Researcher: The target is the ribosomal processing cysteine protease Prp from Bacillota.

Target sequence: MIHVRVKRAGGMISRVTVSGHAGSAPKGEDLICSAVSALVQTFYFSLQRLLQLDVNADVRDGYLAVSIPAEIQAETEAKVALLANSMLVGLEEIDRSYPGFLKVSEE

Starting nanobody, numbered sequentially along the chain: QVQLQESGGGLVQAGGSLRLSCAVSGIIFSLYNMYWYRQAPGKQRELVAIISSIGIIVYADSAKGRFTISRDNTKNTVYLQMDNLKPEDTAVYYCNAHRLTLDYWGQGTQVTVSS

In silico complex, binder last:
């Protein structure tokens, strides 16, 4: 089971955490883990490369956390929200097509 | 207001059948993945069955071959047909609706299977 936990501050996503797998995984679960990782990493790198934000990432075996800076400008905040919602759309499509592999929750 | 109302539980003898229903209001039901969970006294809540918003079904090993999940999007209702019931199936059965970070639970319905 892959867990994606979303933390919000003031309605905006402030942190995304992915956990539940490291190293070898059962067949099929490896594919879902790769897809989830791709969505979350694309979000992280988009914040960094497209919005030029100084975002923090914590990466370990079976664990990825992305923290978004507090106190960003309103126009940049809207773009962060769009990128975050795009990631959530991708996660929703994975969950409806492959139920039982992924749990998205709010902390 | 979002409401999930389970029904159809009760006392049944081993080998018998029950059909659980969960009526849902306050959401766009067709967008939600629907779950049945159960919890026996002193045990952790465990998954029984999933039916996704696009109709993909998954069963726990304990439910395969005996239980059937279905949904009716016109009635905003998910069902669990439970056949060949065993005393080990005794638990409170919970309906759950999930979409993105939105997560709603019913209050549960008691199923008791006597030997």

Modeller: All structures and binding effects here come from computation rather than measurement.

Researcher: The binder's I50, in CDR2, rests against P99 in a target loop. True or false: I to R at position 50 boosts predicted affinity.

Modeller: False; it drops sharply, and no reliable binding pose emerges. A long, charged side chain probably suits the nonpolar proline ring poorly.

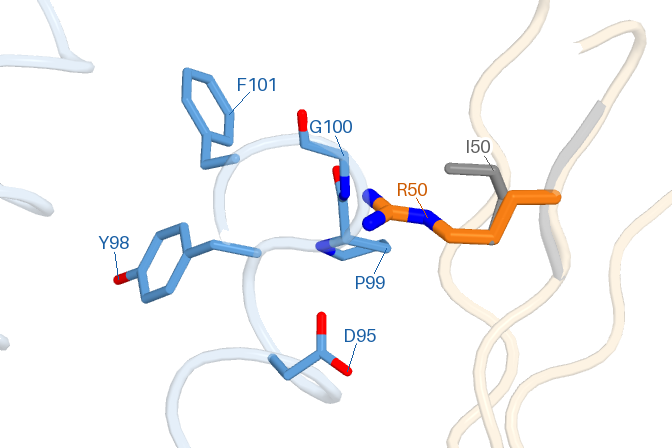
I to R at position 50, overlaid on the earlier pose near D95, Y98 and P99, with the old side chain gray, the new one orange and target residues blue. Here and below, any dashes link polar atoms that lie close in one sampled model; the text goes by what most predictions agree on, which may be fewer bonds.

Researcher: My colleague thinks I to Q at position 50, at that same proline contact, binds more poorly than the running best. Is that so?

Modeller: Yes, predicted binding is far weaker, again without a trustworthy pose. Glutamine is neutral, so the common problem may be losing a branched hydrophobic group.

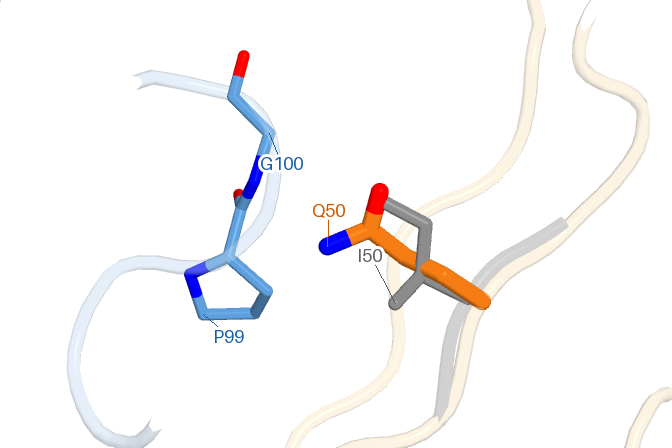
I to Q at position 50, overlaid on the earlier pose near target P99 and G100.

Researcher: N33 in CDR1 hydrogen-bonds to target D95, and T101 in CDR3 touches target V6 and E106. Say whether N to S at position 33 with T to V at position 101 raises binding.

Modeller: It doesn't; it greatly lowers predicted binding and leaves the pose uncertain. Serine may be too short to reach D95, but this mutant cannot separate the two changes.

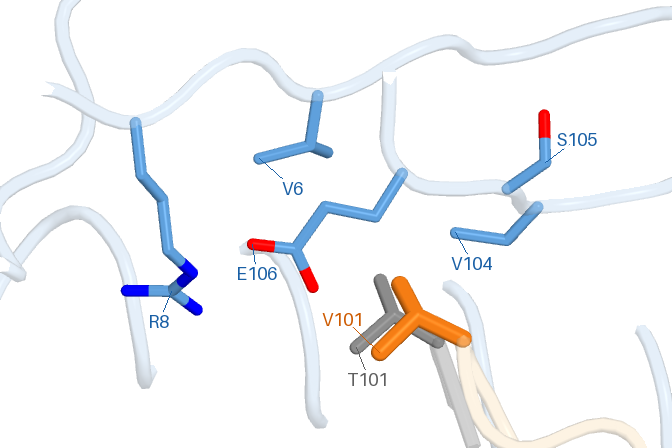
T to V at position 101, with target V6, V104, S105 and E106.

Researcher: I56 in CDR2 lies against target S97 and P99. What affinity change is expected for I to F at position 56?

Modeller: A decrease, with no dependable pose. Phenylalanine is still hydrophobic, but its ring may fit poorly where the target's helix meets the loop.

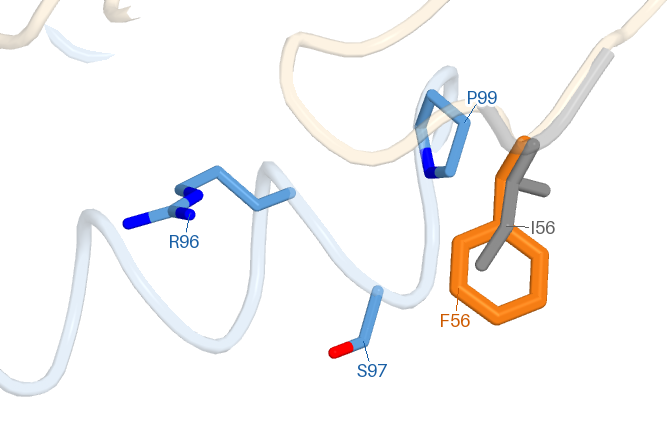
I to F at position 56, with target R96, S97 and P99.

Researcher: H98 in CDR3 contacts K103 on a target strand and hydrogen-bonds to the backbone of its neighbour V104. Assess whether H to T at position 98 damages binding.

Modeller: It doesn't; predicted binding improves, making this the running best. T98 only grazes target D95 and K103. The binder's T101 trades V6 for V104, while I56 loses S97 and V58 loses P99. These contacts don't explain the gain, though a smaller residue may let CDR3 settle more comfortably.

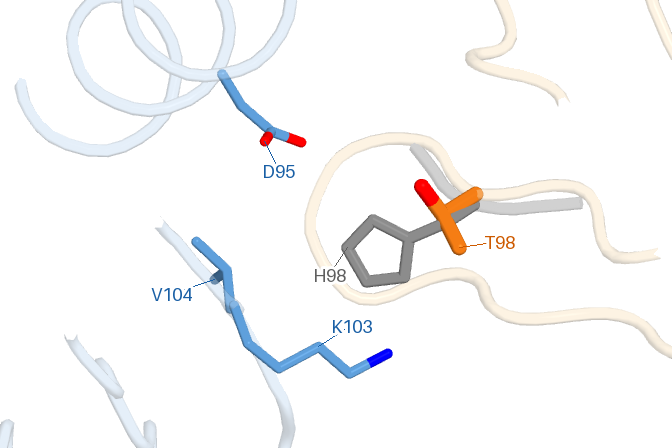
H to T at position 98, with target D95, K103 and V104.

Researcher: S52 in CDR2 hydrogen-bonds to the backbone of target R96 and nestles against R96 and P99. True or false: S to T at position 52 boosts predicted affinity.

Modeller: False; it falls steeply, with no credible pose. Threonine keeps the hydroxyl, so its extra methyl probably crowds a tight spot.

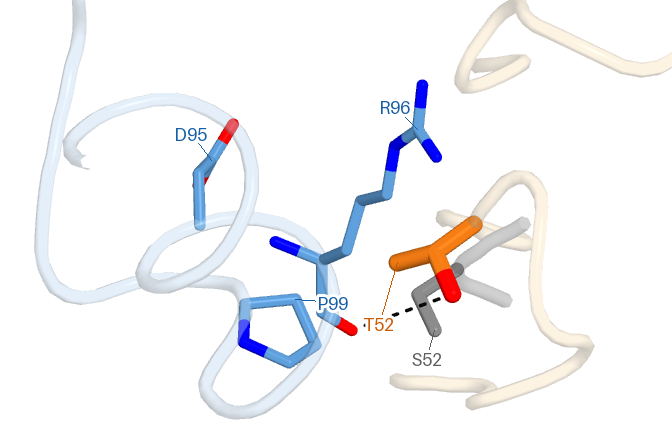
S to T at position 52, with target D95, R96 and P99.

Researcher: L100 in CDR3 leans on target L88 and E92. Is my colleague right that L to G at position 100 weakens binding?

Modeller: No, this mutant is predicted to bind more strongly and becomes the running best. G100 just brushes target E92 and V104, but the binder's R99 gains packing against E92, and V58 recovers P99. Less bulk or more flexibility may help the loop seat itself.

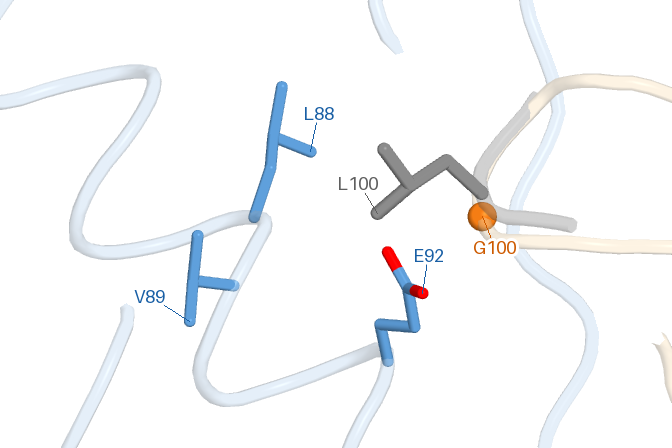
L to G at position 100, with target L88, V89 and E92.

Researcher: I54 in CDR2 touches target R96 and S97, and R99 in CDR3 forms a salt bridge with target E92. Say whether I to N at position 54 with R to Q at position 99 raises binding.

Modeller: It doesn't; predicted binding is much lower, and the pose is unresolved. Glutamine cannot make the salt bridge, a plausible cost, but either change could be responsible.

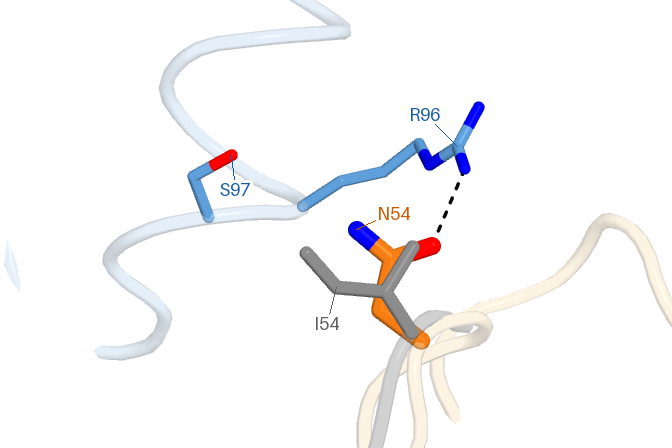
I to N at position 54, with target R96 and S97.

Researcher: G100 makes only glancing contact with target E92 and V104. What is expected for G to E at position 100?

Modeller: A large decrease in predicted affinity, with no reliable pose. Glutamate restores bulk and probably brings negative charge close to E92.

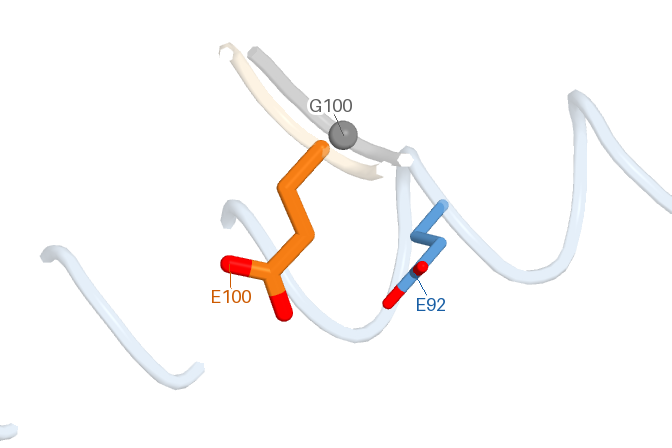
G to E at position 100, with target E92.

Researcher: I56 again sits against target S97 and P99. Assess whether I to D at position 56 damages binding.

Modeller: It does; predicted binding suffers badly, and no convincing pose appears. Covering proline with a carboxylate would likely cost both hydration and nonpolar packing.

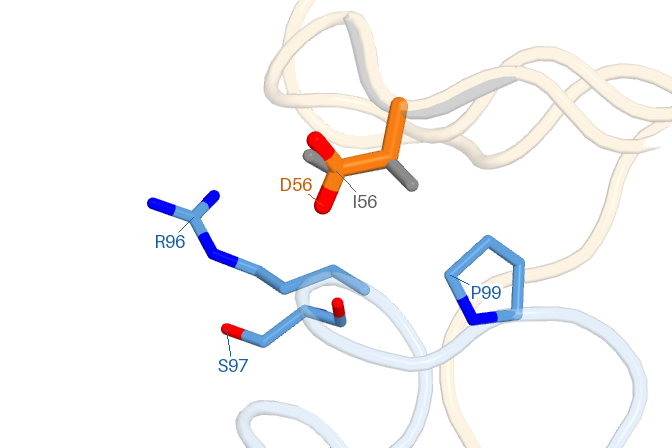
I to D at position 56, overlaid on the earlier pose near target R96, S97 and P99.

Researcher: L31 in CDR1 has no stable target contact, while I54 touches target R96 and S97. True or false: L to D at position 31 with I to A at position 54 boosts predicted affinity.

Modeller: True, it goes up, and both changes enter the running best. D31 still lacks a stable contact, and A54 keeps only R96. Aspartate might complement that arginine's charge from a distance, but neither change can be credited alone.

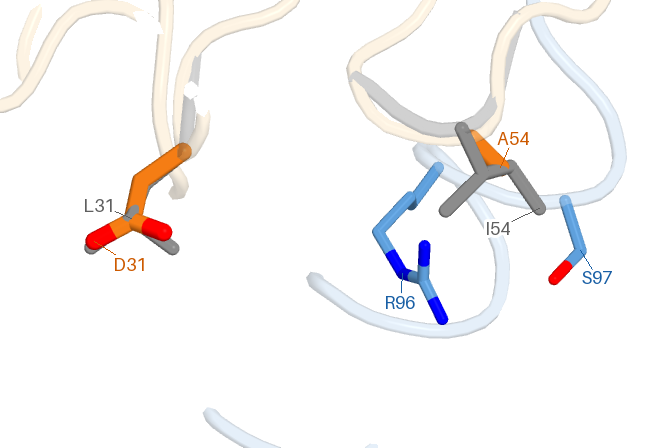
I to A at position 54 and L to D at position 31, with target R96 and S97.

Researcher: T101 now lies along target V104, S105 and E106. My colleague expects T to V at position 101, by itself, to bind more poorly. Is that so?

Modeller: No, predicted binding is comparable, so the running best stays. V101 keeps S105 and E106, suggesting the hydroxyl matters little. That points to N to S at position 33 as the earlier pair's problem, although the background differs.

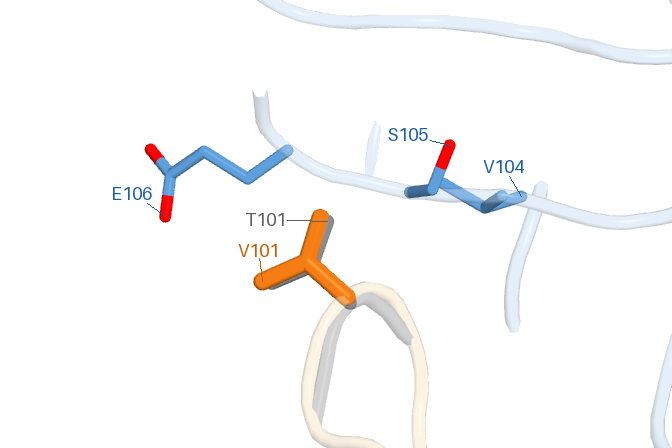
T to V at position 101, with target V104, S105 and E106.

Researcher: S53 in CDR2 sits against target R96. Say whether S to H at position 53 raises binding.

Modeller: It doesn't; it sharply lowers predicted binding, leaving the pose in doubt. There may be too little room for a ring beside the arginine.

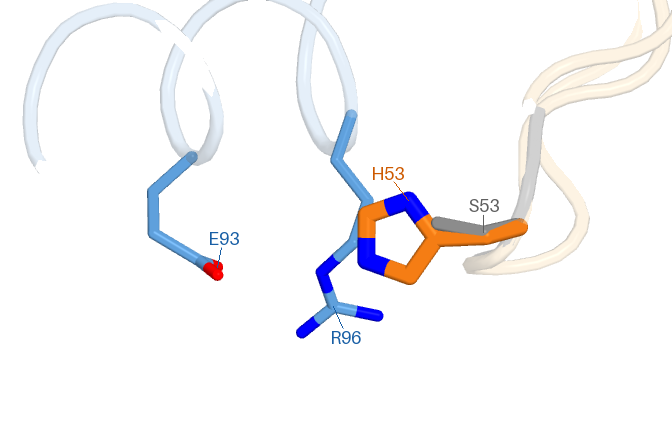
S to H at position 53, overlaid on the earlier pose near target E93 and R96.

Researcher: A54 touches only target R96. What affinity change is expected for A to Y at position 54?

Modeller: An increase, giving a new running best. Y54 lies against R96 and hydrogen-bonds to target E93. The binder's D31 gains a backbone hydrogen bond to R96, N33 gains one to the backbone of D95, and I56 picks up S97. Tyrosine likely suits this helix because its ring can cover arginine while its hydroxyl reaches glutamate.

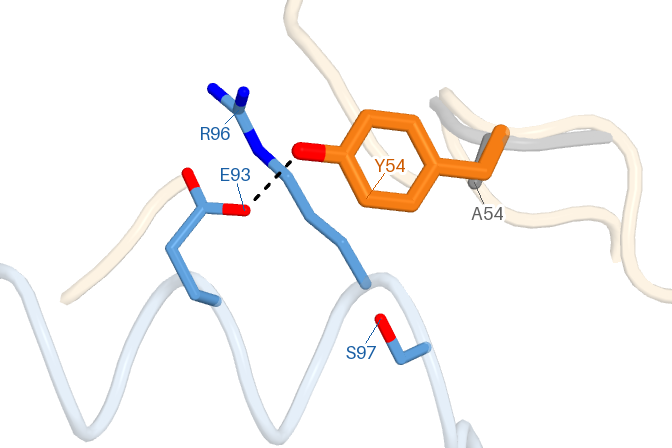
A to Y at position 54, with target E93, R96 and S97.

Researcher: With I56 against target S97 and P99, assess whether I to L at position 56 damages binding.

Modeller: It does; predicted binding suffers greatly. L56 touches the same two residues, so the contacts don't explain it. Since phenylalanine and aspartate also lose, isoleucine's particular branching may matter.

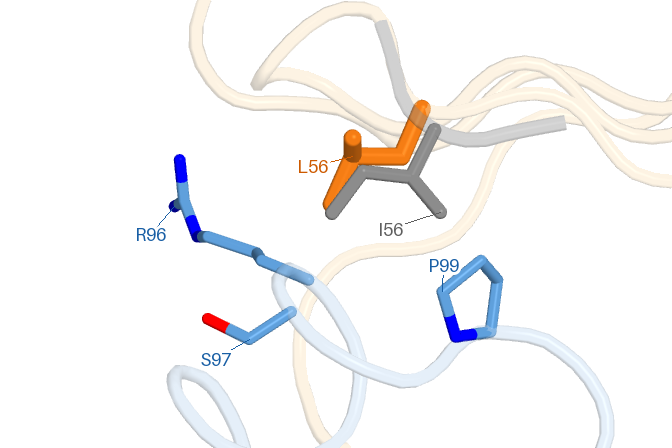
I to L at position 56, with target R96, S97 and P99.

Researcher: The binder's R99 packs against target E92 and forms a salt bridge with it, but also sits near the positive target R96. True or false: R to T at position 99 boosts predicted affinity.

Modeller: False; it plunges, with no dependable pose. The E92 pairing apparently outweighs any repulsion from R96, consistent with the earlier glutamine mutant.

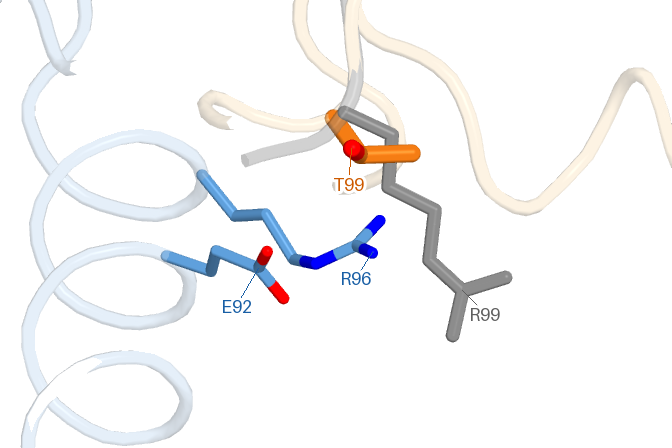
R to T at position 99, with target E92 and R96.

Researcher: Which design is best overall?

Modeller: The one carrying D31, Y54, T98 and G100. It is predicted to bind far better than the start, with a confidently modelled interface.

Final sequence: QVQLQESGGGLVQAGGSLRLSCAVSGIIFSDYNMYWYRQAPGKQRELVAIISSYGIIVYADSAKGRFTISRDNTKNTVYLQMDNLKPEDTAVYYCNATRGTLDYWGQGTQVTVSS

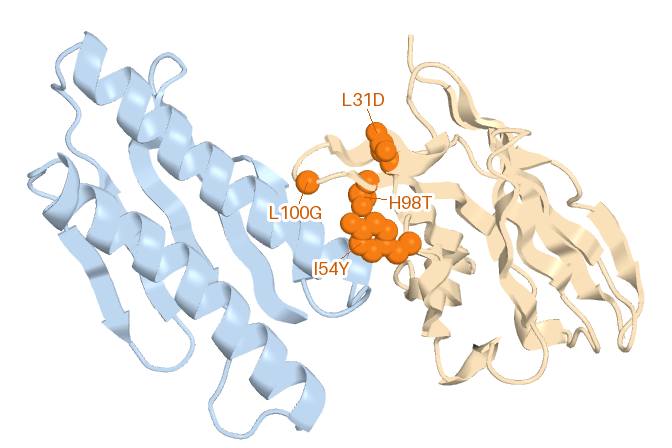
The final complex, with the target pale blue, the binder pale orange and side chains that differ from the start as orange spheres.

Researcher: What does this target want from a binder?

Modeller: The predictions favor polar partners along its helix: arginine at binder position 99 for E92, tyrosine at 54 for E93 and R96, probably asparagine at 33 for D95, and small serines at 52 and 53 beside R96. Target P99 favors hydrophobic cover from isoleucines at 50 and 56, with V58 alongside. On the target's strand, threonine or valine serves at binder position 101, and the binder's D103 pairs with K103, though that pairing is untested. In CDR3, the smaller threonine at 98 and glycine at 100 are preferred.

The predictions argue against polar or charged residues facing the proline, extra bulk at 52 or 53, glutamate at 100, and giving up the salt bridge to E92. At 56, even the similar leucine is a poor substitute.